Nanobody variants against a Xanthomonadales carrier domain

The target is a carrier domain-containing protein from Xanthomonadales.

Target sequence: MPPRLSTLHKNWIACMESMEHRVREFISTTFPVDAGEELATHQNLLDAGVVDSIGVLTIVTWIEETFEVTVDDEDVLPENLGSIAGIMAYVERKQQEAGHAC

Starting nanobody, numbered sequentially along the chain: EVQLLESGGGEVQPGGSLRLSCAASGFTLSRGPMSWYRQAPGKQREWVSTIITNGETEYAESVKGRFTISRDNAKNTLYLQMSSLRAEDTAVYYCAAHFLYRGDGSSRVYWGQGTLVTVKP

The two are predicted to dock like this:
């Protein structure tokens, strides 16, 4: 398949990969994740026992401080913020609304 | 299942216009970069245009000022408005979606089957 991506596309990828790394590091250092285990990006962290309901609020605080966005009260739901992929998608959307998106 | 369905190709005279569509199903196309590529007979597939999540666009030099990429999020559809068409624009046009799909730690590129644009000399 065509290997060539636009500069805009490459920059977007790099930005999103950086975000994934930051989210993964936060989850792994803040919650009980076994050493050497790598969480799947779409894995439900509540079902895996990594994050509990109060843990979602910890994630919200970290998101707001790290990415300088505001998390709306109606968005604080485990199904929105309960996976690495969910968190990344939410942050990108909020950054886009604030004019700072990748 | 992710699917991309291109349409809108056909024959057109030089200087004419066409609008290509790429209907997406199985995913929300505004959540990642979307691109158009084209492949002329006997040539390598080449990049034409990209729109990223925040709506910024980029074009290959050969199509700047003549082609416009856009999307309609409500219809989950990507467009390529082509104007001032030339014989060298004759190609099969493909839409492509690039996912950071991390269920197994990998990313993917999904392609449509293509739609033929022929600009008669």
């Amino acid at each position: 398949m065509p290997p060539r991506l636009s500069t805009l596309h490459k920059n977007w990828i790099a930005c999103m990969e950086s975000m994934e790394h930051r989210v993964r590091e936060f989850i792994s250092t803040t919650f009980p994740v076994d050493a050497g285990e790598e969480l799947a990006t779409h894995q439900n962290l509540l079902d895996a026992g990594v994050v509990d309901s109060i843990g979602v609020l910890t994630i919200v605080t970290w998101i707001e401080e790290t990415f300088e966005v505001t998390v709306d009260d109606e968005d604080v739901l485990p199904e929105n913020l309960g996976s690495i992929a969910g968190i990344m998608a939410y942050v990108e959307r909020k950054q886009q609304e604030a004019g700072h998106a990748c | 299942e992710v699917q991309l369905l291109e349409s809108g190709g056909g024959e057109v005279q030089p200087g004419g216009s066409l609008r290509l569509s790429c209907a997406a199903s199985g995913f929300t196309l505004s959540r990642g970069p979307m691109s158009w590529y084209r492949q002329a007979p006997g040539k390598q597939r080449e990049w034409v245009s990209t729109i990223i999540t925040n709506g910024e666009t980029e074009y290959a030099e050969s199509v700047k000022g003549r082609f416009t990429i856009s999307r309609d999020n409500a219809k989950n559809t990507l467009y390529l408005q082509m104007s001032s068409l030339r014989a060298e624009d004759t190609a099969v046009y493909y839409c492509a979606a690039h996912f950071l799909y991390r269920g197994d730690g990998s990313s993917r590129v999904y392609w449509g089957q293509g739609t033929l644009v022929t600009v008669k000399p």

Every structure here, and every gain, loss or tie in binding, is computed rather than measured.

Variant 1. In the starting design, our first reference, binder P33 in CDR1 rests on target H9 and W12. Binder T53 in CDR2 hydrogen-bonds to target W12, E92 and Q96, and R102 in CDR3 grazes target H42. With P33→Q, T53→N and R102→S, does the binder become less sticky? Result: Yes, it is predicted to be far less sticky. No reliable bound structure emerges. Losing the proline's fit against two aromatic rings may contribute, but the three changes cannot be separated.

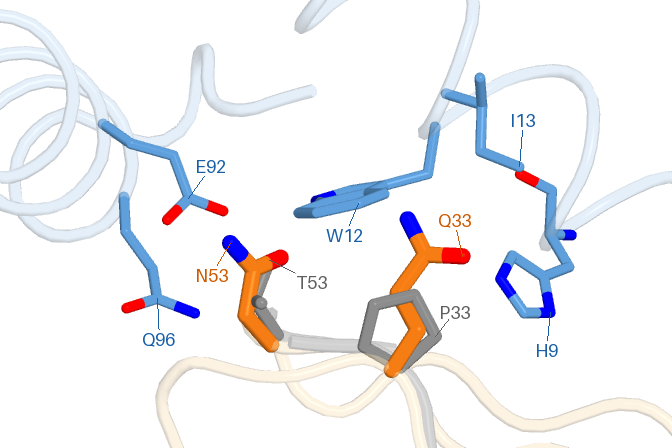
T53→N and P33→Q laid onto the reference pose, with old side chains gray, new ones orange, and target H9, W12, E92 and Q96 blue. Each close-up shows one of several predicted models, with close polar atoms joined by dashes; the text goes by what most predictions agree on, which may be fewer bonds.

Variant 2. Binder S35 in CDR1 brushes target H9, while H98 in CDR3 packs against that histidine and hydrogen-bonds to it. The backbone of binder G103 bonds to target H42. With S35→N, H98→K and G103→H, would the binder lose grip? Result: Yes, its modelled grip loosens greatly. Its placement is uncertain, though a flexible, charged lysine may be a poor substitute for a ring beside target H9.

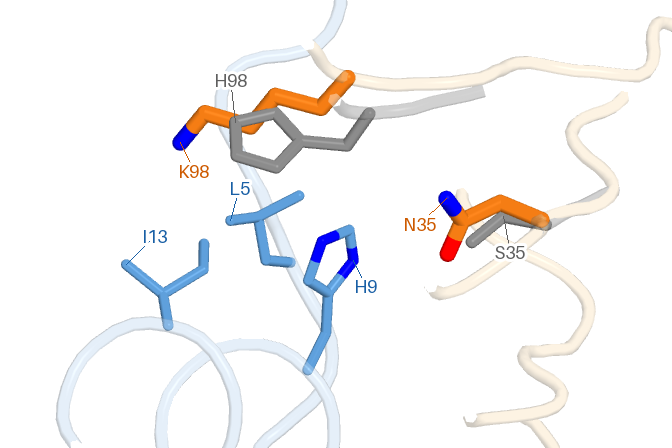
H98→K and S35→N laid onto the reference pose, near target L5, H9 and I13.

Variant 3. Binder I52 in CDR2 lies against target L8 and W12, and binder S35 only just reaches target H9. Are S35→Y and I52→F together a gain, a loss or a wash? Result: A large predicted loss, with no dependable pose. Two bulkier side chains could crowd the target helix, but neither is tested alone here.

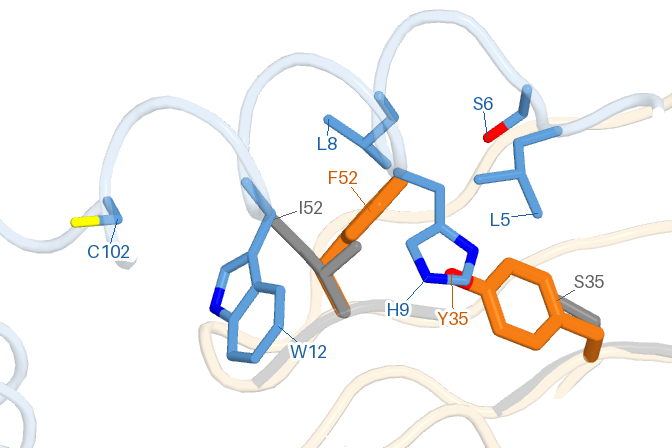
I52→F and S35→Y laid onto the reference pose, near target L8, H9 and W12.

Variant 4. The changes I52→L and H98→Y alter the binder's contacts with target L8 and W12 and with target H9, respectively. Does this variant bind less or more avidly than the reference? Result: Less avidly, by prediction. Both changes look chemically modest, and without a trustworthy pose the contacts cannot explain the decline.

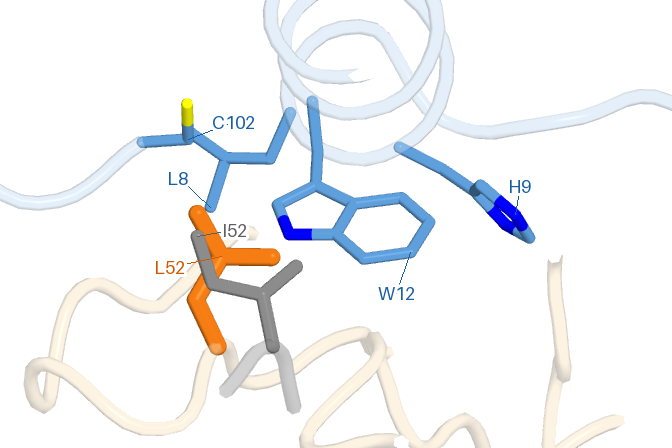
I52→L beside target L8, H9 and W12.

Variant 5. Binder S35 has slight contact with target H9, and binder G103 makes a backbone hydrogen bond to target H42. Do S35→R and G103→D strengthen the binder's hold? Result: No, computed binding gets much weaker, and no clear pose is found. Arginine may be too large for its spot, or the loop may miss glycine's flexibility.

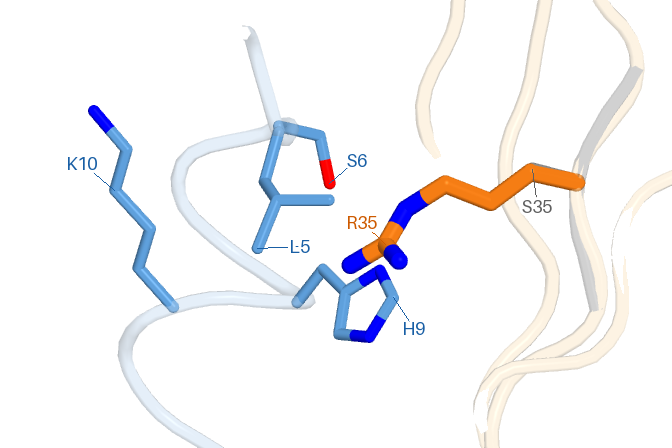
S35→R laid onto the reference pose, near target L5, S6, H9 and K10.

Variant 6. Binder G32 in CDR1 skims target W12. What is the verdict on G32→R? Result: Unfavourable; predicted binding goes down. The new contacts are uncertain. Since glycine offers so little contact, its value may lie in the room or backbone shape it allows next to binder P33.

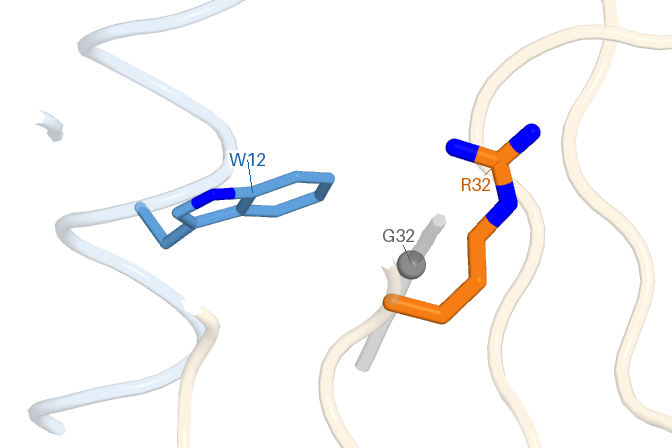
G32→R beside target W12.

Variant 7. Binder T53 packs against and hydrogen-bonds to target W12 and E92, while its backbone bonds to target Q96. Does T53→I make the binder less sticky? Result: Yes, it is expected to be less sticky, and its pose is unresolved. Isoleucine removes the hydroxyl and adds bulk, perhaps with nothing to compensate.

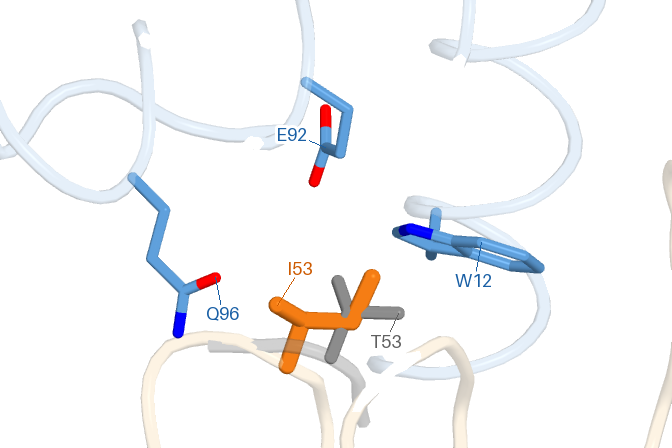
T53→I with target W12, E92 and Q96.

Variant 8. Binder R102 makes only glancing contact with target H42. Would R102→N cost the binder its grip? Result: No, its predicted grip stays about the same, and the starting design remains the reference. Asparagine finds no lasting partner, which suggests that the arginine contributes little.

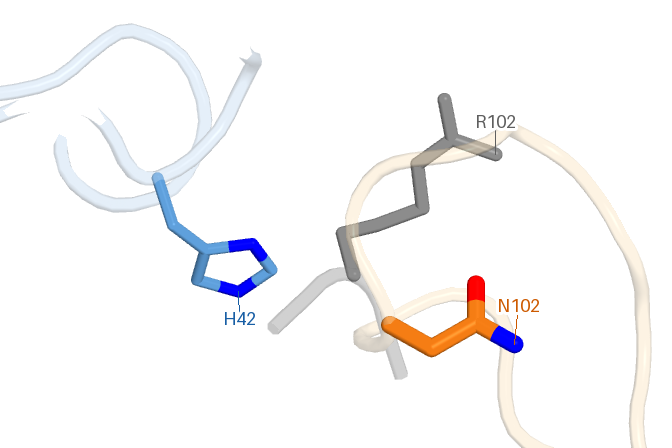
R102→N near target H42, with the old binder laid onto the new pose.

Variant 9. Binder T53 bonds to target W12, E92 and Q96, and binder R102 brushes target H42. Is T53→P with R102→L a gain, a loss or a wash? Result: A predicted gain, and this variant becomes the reference. Binder P53 rests on target W12, and binder L102 meets target M88. Proline may stiffen CDR2 enough to offset the lost hydroxyl, while leucine adds a nonpolar contact. Either change could account for the gain.

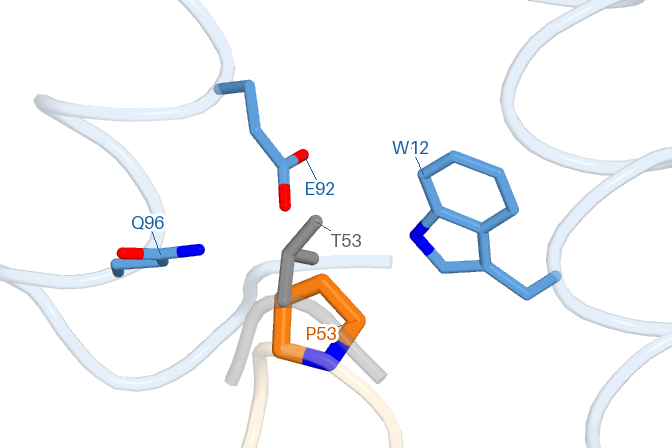
T53→P with target W12, E92 and Q96.

Variant 10. In the new reference, binder H98 lies against target H9. Does the H98→Y variant bind less or more avidly? Result: More avidly, by prediction, so the change is carried forward. Tyrosine keeps the contact with target H9 and also reaches W12 and I13, probably because its larger side chain covers more of the helix face. The loss in variant 4 may therefore reflect I52→L or the different background.

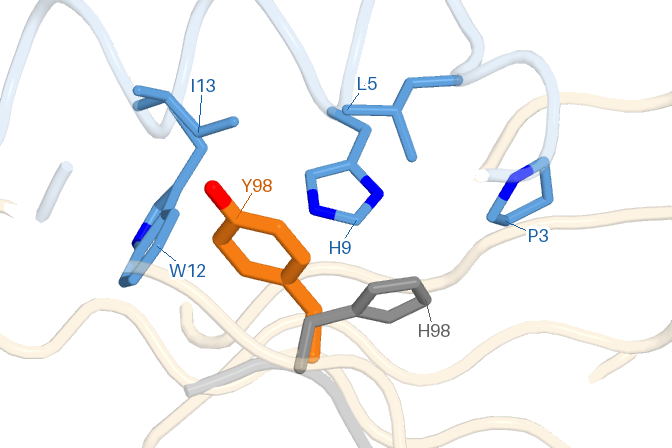
H98→Y among target P3, L5, H9, W12 and I13.

Variant 11. Binder E56 and E58 in CDR2 both touch target L8, and E58 also hydrogen-bonds to target S6 and the backbone of T7 and L8. Do E56→V and E58→T strengthen the hold? Result: No, modelled binding gets far weaker. Both new residues still touch target L8, but those hydrogen bonds vanish. The start of a helix exposes backbone NH groups and often suits a nearby negative charge, so removing both acids is a plausible cause.

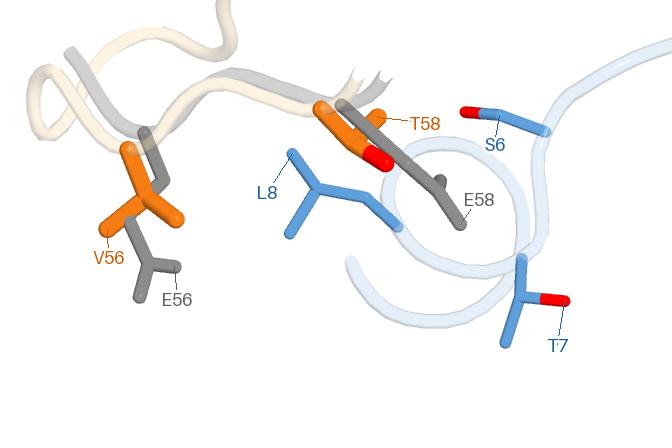
E58→T and E56→V beside target S6, T7 and L8.

Variant 12. Binder P53 sits on target W12, with its backbone bonded to target Q96. What is the verdict on P53→H? Result: Strongly unfavourable; predicted binding falls sharply. Histidine instead contacts target Q96, A101 and C102, bonding to the backbone of the last. Binder I52 loses target W12, and binder N54 loses target A101. New bonds to target S6 and T7 apparently cannot make up for the reduced cover on the tryptophan.

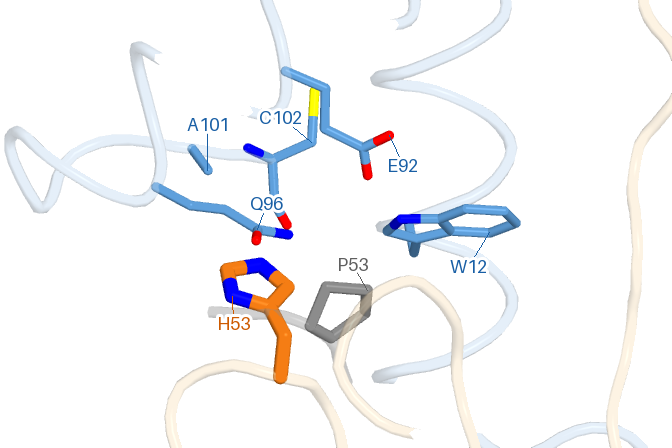
P53→H with target W12, Q96, A101 and C102.

Variant 13. Binder N54 in CDR2 nestles against target A101 and C102 and bonds to the backbone of A101. Does N54→F make the binder less sticky? Result: Yes, far less sticky in the prediction. Phenylalanine lies against target Q95 and Q96 instead, and binder T50 gains a bond to target S6. The target's tail seems to suit a small polar side chain that can bond to its backbone.

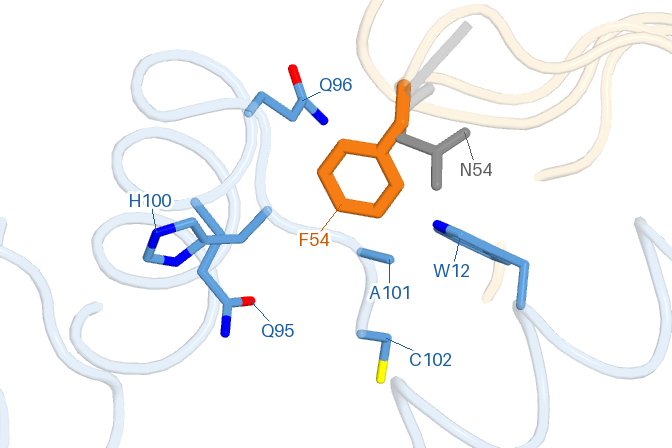
N54→F with target Q95, Q96, A101 and C102.

Variant 14. Binder I52 spans target L8 and W12. Would I52→F alone loosen the grip? Result: No, the computed grip is about the same, and the reference keeps isoleucine. Phenylalanine contacts target L8 and H9. Gains elsewhere, including a salt bridge from binder E58 to target R4, appear to balance lost contacts with target S6, T7 and A101. This points toward S35→Y as the trouble in variant 3, although the backgrounds differ.

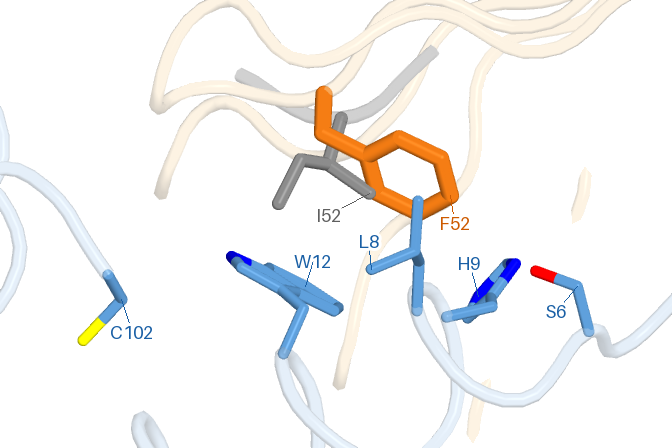
I52→F beside target S6, L8, H9 and W12.

Variant 15. Binder P33 fits against target H9 and W12. Is P33→F a gain, a loss or a wash? Result: A large predicted loss, with no reliable pose. Taken with the glutamine in variant 1, this suggests that proline's compact, rigid shape matters more than nonpolar character alone.

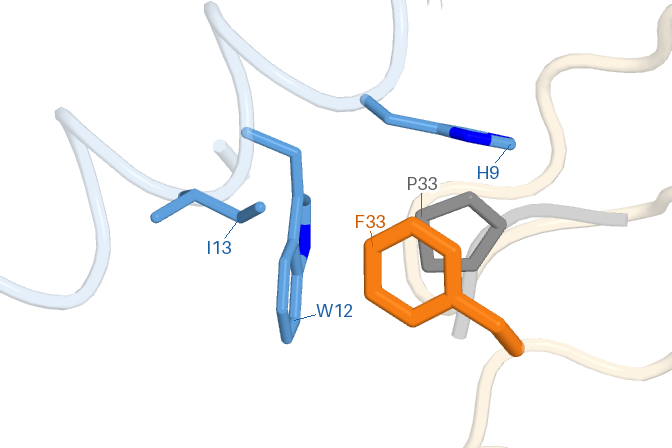
P33→F beside target H9, W12 and I13.

Variant 16. Binder E58 bonds to target S6, T7 and L8. In CDR3, G103 now only grazes target T41 and H42, and binder V109 has no consistent partner. With E58→D, G103→E and V109→M, does the variant bind less or more avidly? Result: More avidly, by prediction, and it becomes the reference. Binder D58 touches target S6 and L8, keeping the charge without the earlier hydrogen bonds. Binder E103 lies against target H42, and binder M109 brushes target P3, L5 and H9. Binder L102 gains a backbone bond to target H42, while binder N54 loses its bond to target A101. Closer contact around the target's H42 may explain the gain, but no change is isolated.

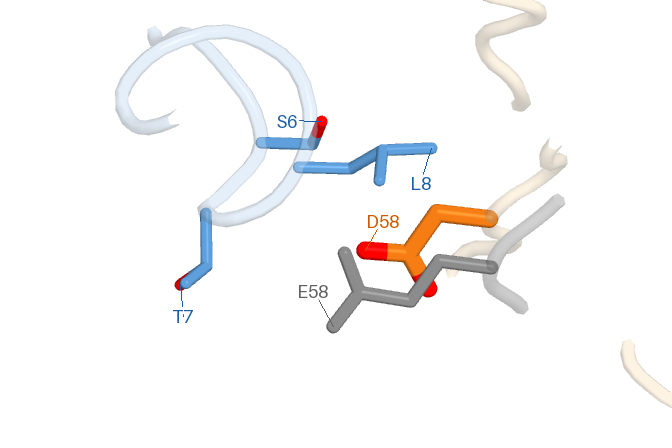
E58→D beside target S6, T7 and L8.

The best design overall is variant 16, which carries T53→P, E58→D, H98→Y, R102→L, G103→E and V109→M. It is predicted to bind far better than the start, with a confidently modelled interface.

Final sequence: EVQLLESGGGEVQPGGSLRLSCAASGFTLSRGPMSWYRQAPGKQREWVSTIIPNGETDYAESVKGRFTISRDNAKNTLYLQMSSLRAEDTAVYYCAAYFLYLEDGSSRMYWGQGTLVTVKP

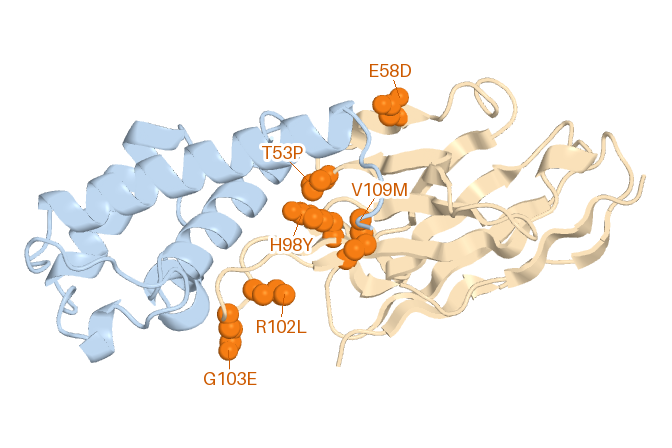
The final complex, with the target pale blue, the binder pale orange and side chains that differ from the start as orange spheres.

What does this target want from a binder? The predictions favor close packing over the helix face formed by target L8, H9, W12, I13 and M16. The binder supplies it with compact prolines at 33 and 53, a hydrophobic residue at 52, tyrosine at 98 and leucine at 100, all meeting at target W12.

Around that core, they favor acidic binder residues at 56 and 58 near target S6 to L8, and a small hydrogen-bonding residue at binder 54 for the target's tail. Binder Y101, L102 and E103 gather around target H42, while framework Y37 and W47 meet its N-terminal loop, though their individual contributions are not established.

The predictions argue against bulky replacements at binder positions 32, 33, 53 and 54, and against removing both CDR2 acids. Enlarging binder S35 also looks risky, although it is only tested alongside other changes.